# Design review: a nanobody against an archaeal thioredoxin

A methionine held between two cysteines marks the centre of this site. It belongs to the active-site motif of the target, thiol reductase thioredoxin from Archaea, a family that uses such cysteine pairs to reduce disulfide bonds. The binder is a nanobody, and both chains are numbered sequentially. Structures and binding outcomes alike were computed, never measured at the bench.

Target sequence: MSNLPAFSEPLENFLNKKGTLEEYLIVDFWAPWCMPCRVLDPVVEELSNDYRGKIGFYQIDADVHPKIAREYEVLGIPTLAFLKADNGKYSVEELGRIVGVQPKHRIEEKIKEYFYS

Starting nanobody: QVQLVESGGGLVQAGGSLRLSCAASGSIFSESVMGWYRQAPGKQRELVAAISYLGYTFYADSVKGRFTISRDNAKNTVYLQMNSLKPGDTAVYYCNLFEFDDDEMLDYWGQGTQVTVSS

The methionine is M35, flanked by C34, P36 and C37. In the starting model, binder residues V33, Y37, L47, A50, N96 and F98 all rested against it. CDR3 residue F100 reached the target's P36, P78, V99 and G100, while M105 covered I77. Target residues R38 and R106 added positive charge to a largely nonpolar surface. This nanobody was the first working design, and each edit below was made on the working design of its time.

## Round 1: G35D

G35D, in CDR1, underperformed the working design in silico and was not carried forward. G35 had made only slight contact with the target's M35. The D35 variant gave no reliable model of the complex, so its new contacts could not be read. Glycine has no side chain, and a plausible reason is that there was little room for one here.

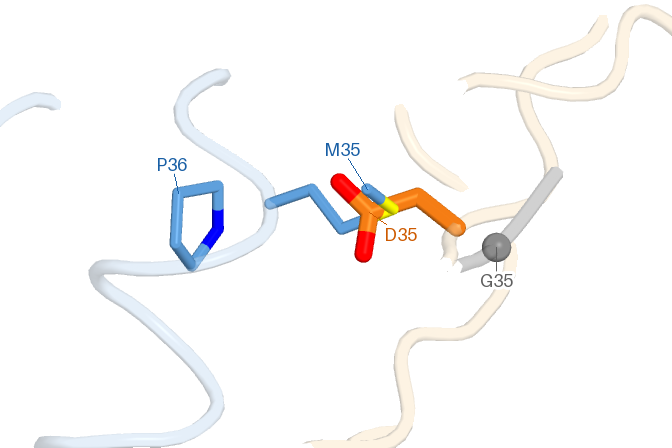
G35D laid onto the earlier design's pose, with the old side chain gray, the new one orange, and target residues M35 and P36 blue. Throughout, dashed lines are the polar contacts of just the one model drawn; the discussion ignores those that don't recur across predictions.

## Round 2: D102W

The edit D102W, in CDR3, also underperformed in silico, and the starting design stayed in place. D102 had only grazed the target's V99. With W102 the complex was not modelled reliably. The edit exchanged a small acid for a bulky aromatic, which may have been hard to accommodate, but the contacts themselves do not settle the matter.

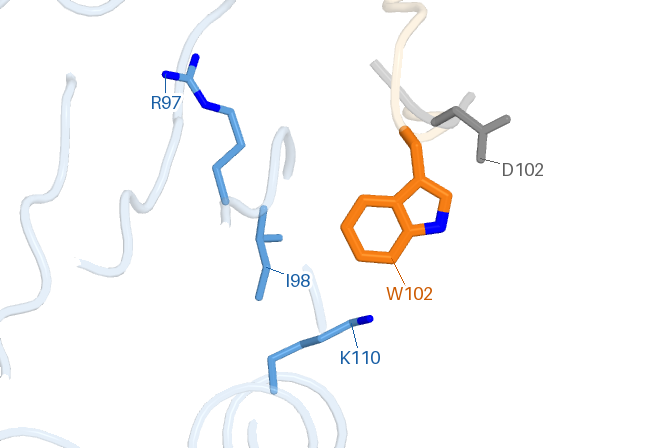
D102W in CDR3, shown with target residues R97, I98 and K110.

## Round 3: F100L

F100L, in CDR3, performed about level with the working design in silico and was not adopted. F100 had lain against the target's P36, P78, V99 and G100. L100 touched V99, G100, V101 and Q102 only lightly, and neighbouring F98 lost its contact with M35. Leucine is smaller than phenylalanine, which probably explains the thinner contact. Why this carried no predicted cost is not clear from the contacts.

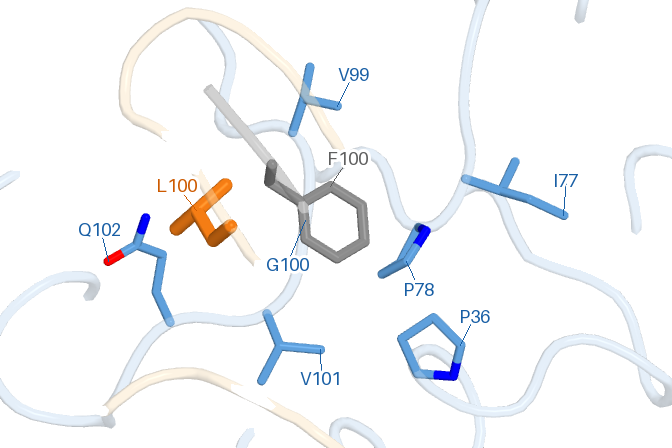
F100L in CDR3, with target residues P36, I77, P78, V99, G100, V101 and Q102.

## Round 4: F58Y

In CDR2, F58Y was another near tie in silico, and the working design did not change. Both F58 and Y58 lay against the target's R38. The two side chains differ by one hydroxyl, which found no recorded partner on the target, so a neutral result seems reasonable.

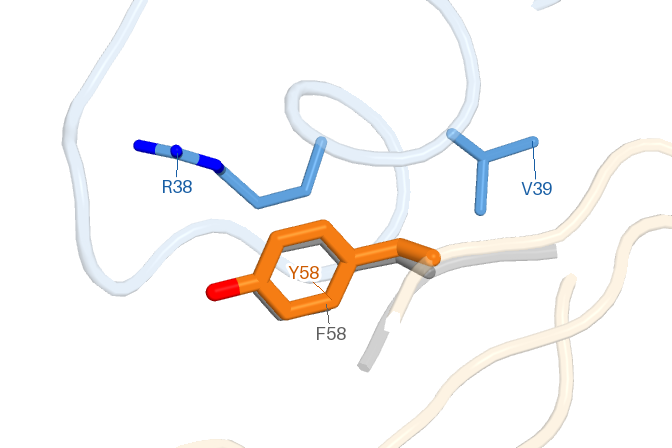
F58Y in CDR2, beside target residues R38 and V39.

## Round 5: E31I, Y53H, F58Y and F98R

This round combined E31I in CDR1, Y53H and F58Y in CDR2, and F98R in CDR3. The set underperformed in silico and was dropped. Before the edits, E31 brushed the target's V101 and Q102, Y53 had no lasting contact, F58 lay on R38, and F98 covered M35 and P36. No dependable model followed. F58Y alone had been neutral. F98R put a charge where an aromatic ring had met nonpolar residues, a likely liability, but the round cannot separate it from E31I or Y53H.

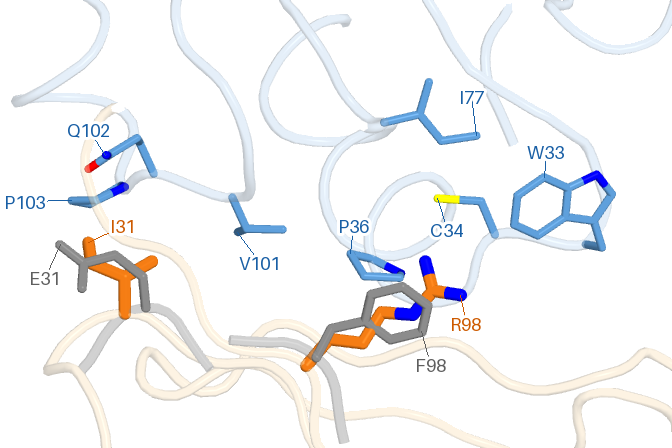
F98R and E31I, with target residues W33, C34, P36, I77, V101, Q102 and P103.

## Round 6: F98W

F98W, in CDR3, outperformed the working design in silico by a large margin and became the new working design. W98 kept the partners of F98, the target's M35 and P36. Around it, E31 gained contact with P103, V33 with V39, and F100 with V101, while Y56 let go of P103. Tryptophan offers a larger aromatic surface than phenylalanine, which probably suited this nonpolar patch.

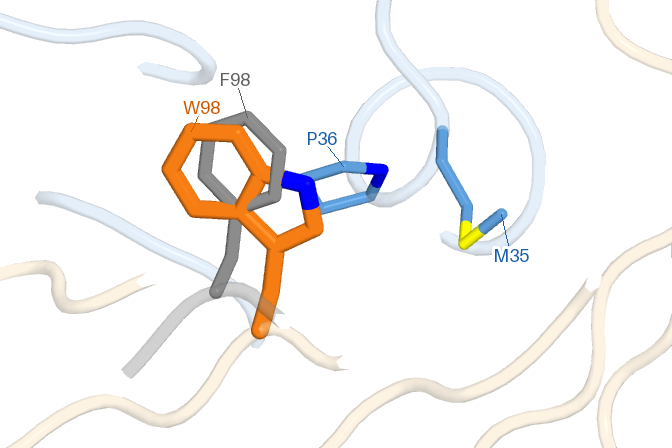
F98W in CDR3, over target residues M35 and P36.

## Round 7: L54D, Y56I, D103S and M105Q

Four edits went in together: L54D and Y56I in CDR2, D103S and M105Q in CDR3. The combination outperformed in silico and was carried forward. L54 had rested on the target's P103, which D54 only skimmed. Y56 had met V43, whereas I56 met V39. S103 lost the faint touch D103 had on V99. M105 had covered G76, I77 and V99, and Q105 touched that area more lightly. E31 also lost P103. Contacts mostly thinned, so they do not explain the gain, and no single edit can claim it.

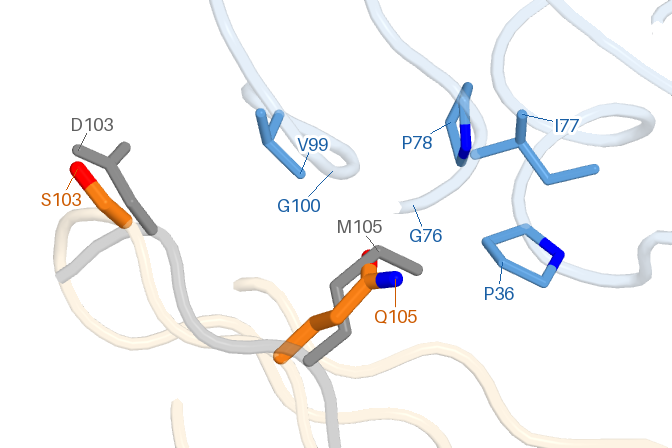
M105Q and D103S in CDR3, near target residues P36, G76, I77, P78, V99 and G100.

## Round 8: G35W

Returning to CDR1, G35W underperformed by a wide margin in silico, and the working design stood. The slight contact of G35 with the target's M35 gave way to a complex that could not be modelled with confidence. Tryptophan is uncharged, so charge cannot be the whole problem at this position; bulk is the simpler suspicion.

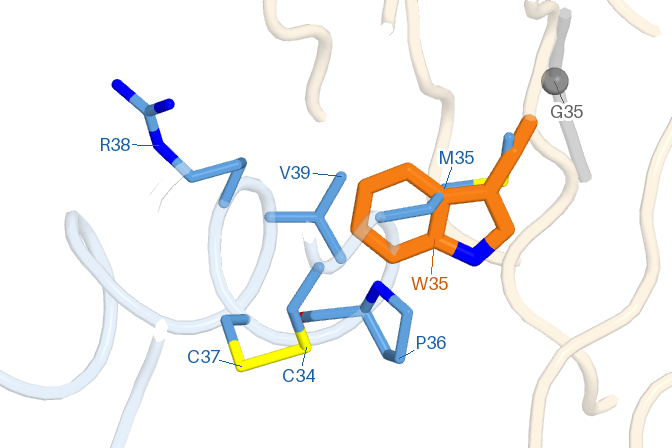
G35W laid onto the earlier design's pose, with target residues C34, M35, P36, C37, R38 and V39.

## Round 9: G35I

G35I fell far short of the working design in silico and was discarded. Again, G35 had just met the target's M35, and again the variant yielded no trustworthy pose. Isoleucine is nonpolar and much smaller than tryptophan, which strengthens the inference that position 35 has little tolerance for added side-chain volume.

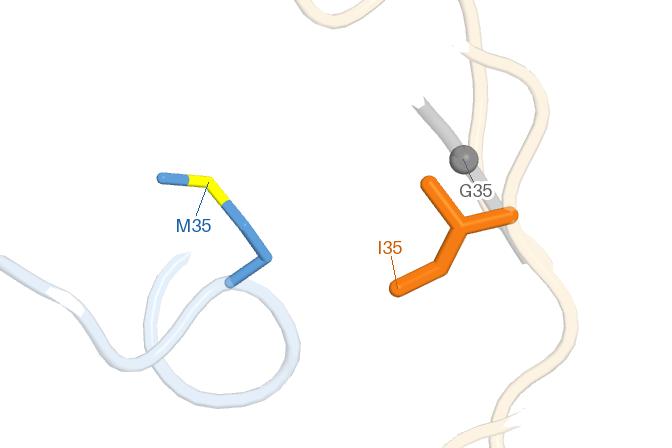
G35I in CDR1, beside target residue M35.

## Round 10: M34W

One position earlier in CDR1, M34W was far worse in silico and was not kept. M34 and W34 both made only marginal contact with the target's M35, but neighbouring V33 lost P36. The larger side chain may have disturbed its surroundings, although one lost contact hardly accounts for so large a drop.

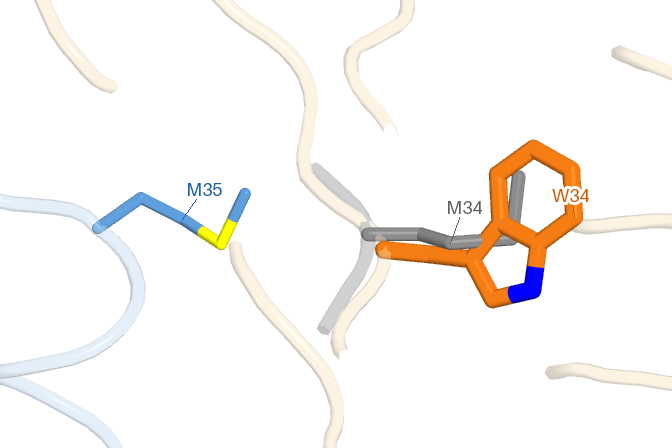
M34W in CDR1, with target residue M35.

## Round 11: V33L

V33L, also in CDR1, underperformed heavily in silico, leaving the working design as it was. V33 had nestled against the target's M35, P36, V39 and V101; L33 held only P36 and V39. S52 lost V39 as well. D102 gained a salt bridge with R106, yet that did not rescue the prediction. Both residues are nonpolar, so the difference probably lay in size and shape.

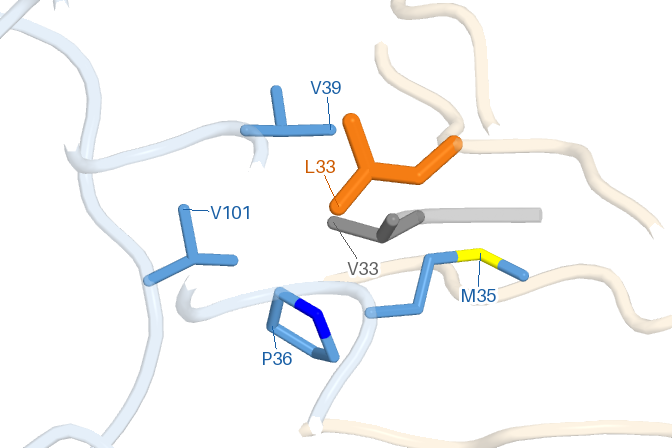
V33L in CDR1, among target residues M35, P36, V39 and V101.

## Round 12: F100Y

F100Y, in CDR3, outperformed the working design in silico and replaced it. F100 had covered the target's P36, G100 and V101. Y100 lay instead against G76, I77, V99 and G100, and its side chain hydrogen-bonded to the backbone of I77. D54 gained P103, I56 gained V43 and F58 gained V39. In exchange, V33 and S52 lost V39, and Y37 lost a hydrogen bond to the backbone of M35. Tyrosine keeps the aromatic ring and adds a polar group, a likely advantage beside exposed backbone.

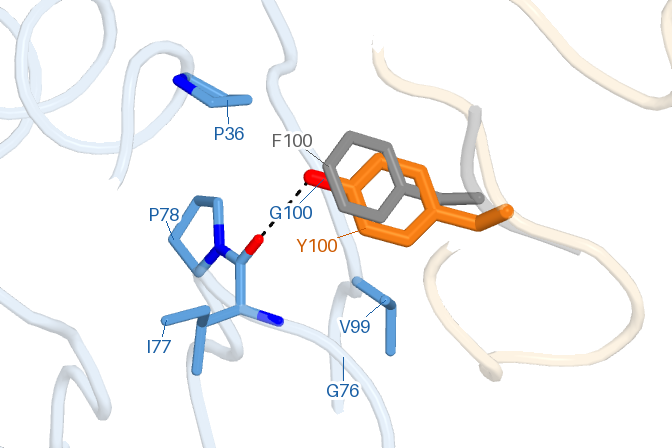
F100Y, with the old binder laid onto the new pose, near target residues P36, G76, I77, P78, V99 and G100.

## Round 13: S103T

S103T, in CDR3, ran level with the working design in silico and was left out. S103 and T103 formed the same backbone-to-backbone hydrogen bond with the target's G76. T103 also rested on V99, as its extra methyl group might allow, but this brought no clear predicted benefit.

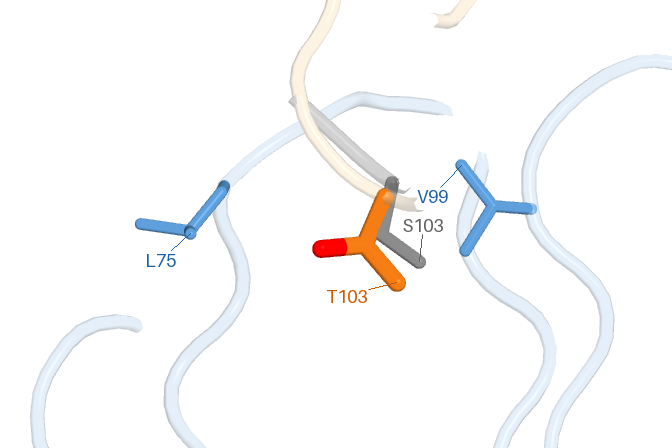
S103T in CDR3, with target residues L75 and V99.

## Round 14: T57I

The CDR2 edit T57I outperformed in silico and was taken into the working design. Neither T57 nor I57 had a steady contact with the target, and Y37 lost its hydrogen bond to the backbone of W33. The interface therefore offers no explanation; an effect within the nanobody is possible but was not shown.

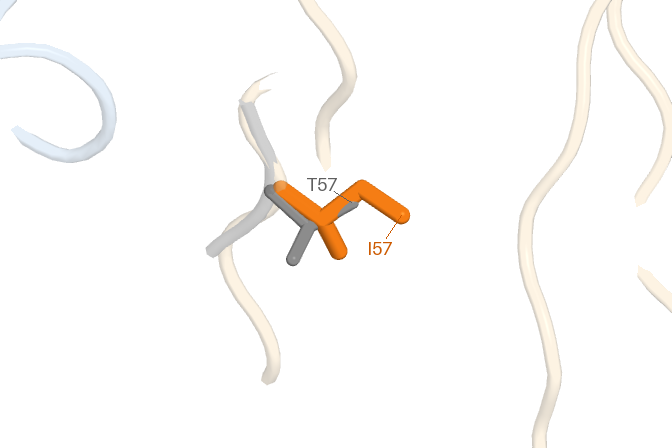
T57I in CDR2, with no target residue close enough to be drawn.

## Round 15: I56Y

I56Y, in CDR2, underperformed in silico and was rejected. I56 had sat against the target's V39, V43 and P103. Y56 moved to P42, V43 and E46, with a hydrogen bond to E46, and the whole pose shifted. V33 gained V39 and Y37 regained hydrogen bonds to the backbones of W33 and M35, but E31 lost its salt bridge with R106, V33 lost P36 and S52 lost V101. The larger, more polar tyrosine probably suited the nonpolar V39 and P103 less well.

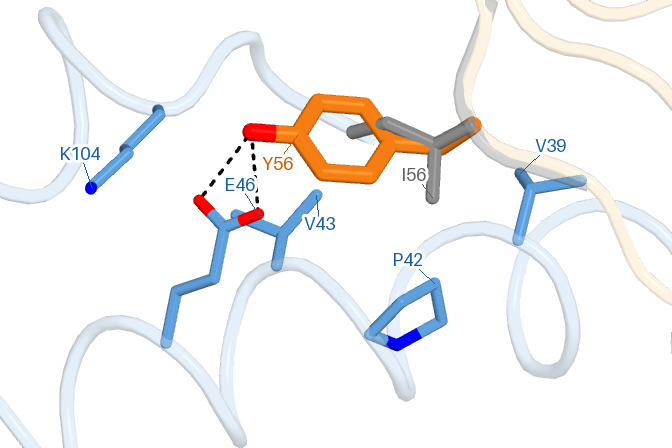
I56Y, with the old binder laid onto the new pose, near target residues V39, P42, V43, E46 and K104.

## Round 16: G35M, N96E, W98Y and Q105M

The edits G35M in CDR1 and N96E, W98Y and Q105M in CDR3 were tried as a set, which underperformed by a large margin in silico and was set aside. Beforehand, G35 brushed the target's M35, N96 lay on M35, and W98 covered W33, C34, M35 and P36. Q105 bonded to L75 through its backbone and to the backbone of I77 through its side chain. The variant gave no reliable pose. G35M fits the earlier trouble with bulk at 35, but the shares of the four edits remain unknown.

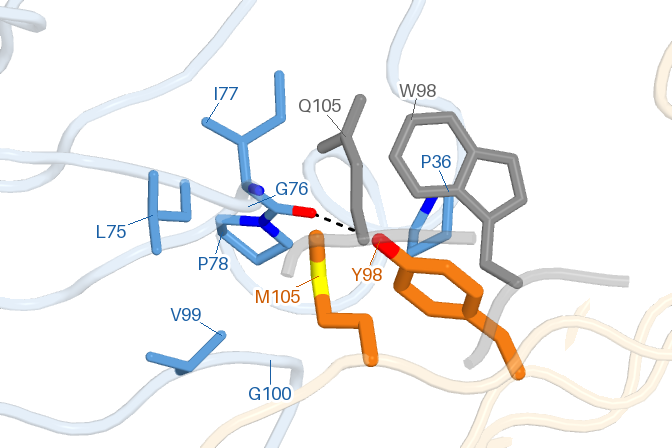
W98Y and Q105M in CDR3, with target residues P36, L75, G76, I77, P78, V99 and G100.

## The final design

The best design overall was the one reached in round 14. It outperformed the starting nanobody by a large margin in silico, with a confidently modelled interface.

Final nanobody: QVQLVESGGGLVQAGGSLRLSCAASGSIFSESVMGWYRQAPGKQRELVAAISYDGIIFYADSVKGRFTISRDNAKNTVYLQMNSLKPGDTAVYYCNLWEYDDSEQLDYWGQGTQVTVSS

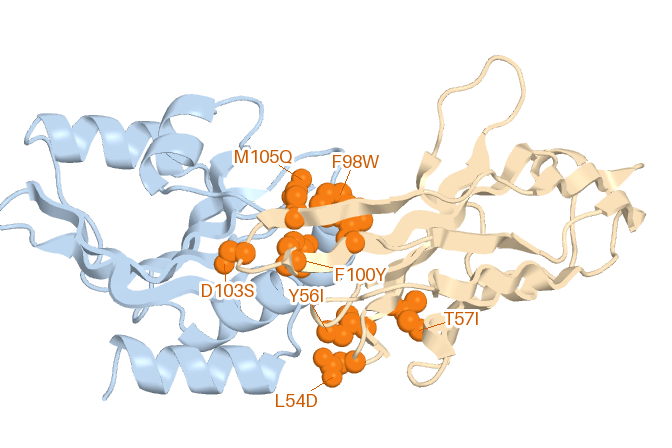
The whole final complex, target pale blue and binder pale orange, with side chains that differ from the start as orange spheres.

## What this target wants from a binder

The predictions favor a broad aromatic at binder position 98, over the target's W33, C34, M35 and P36; tryptophan clearly surpassed phenylalanine there. Position 100 favors tyrosine, which pairs ring contact with a hydrogen bond to the backbone of I77. Position 33 favors compact valine over leucine, and position 56 favors nonpolar isoleucine over tyrosine beside V39, V43 and P103.

At the edges, the final model placed E31 and D54 in salt bridges with R106, while Q105 bonded to L75 and I77. These polar roles look sensible, but D54 and Q105 arrived in a group, so their separate worth is unproven. I57 helped for reasons the interface does not reveal.

The clearest thing to avoid is a side chain at position 35: aspartate, tryptophan and isoleucine each failed alone in the predictions. Tryptophan at 34 or 102 was also disfavored. Arginine at 98 is a doubtful choice, though it was tested only alongside other edits.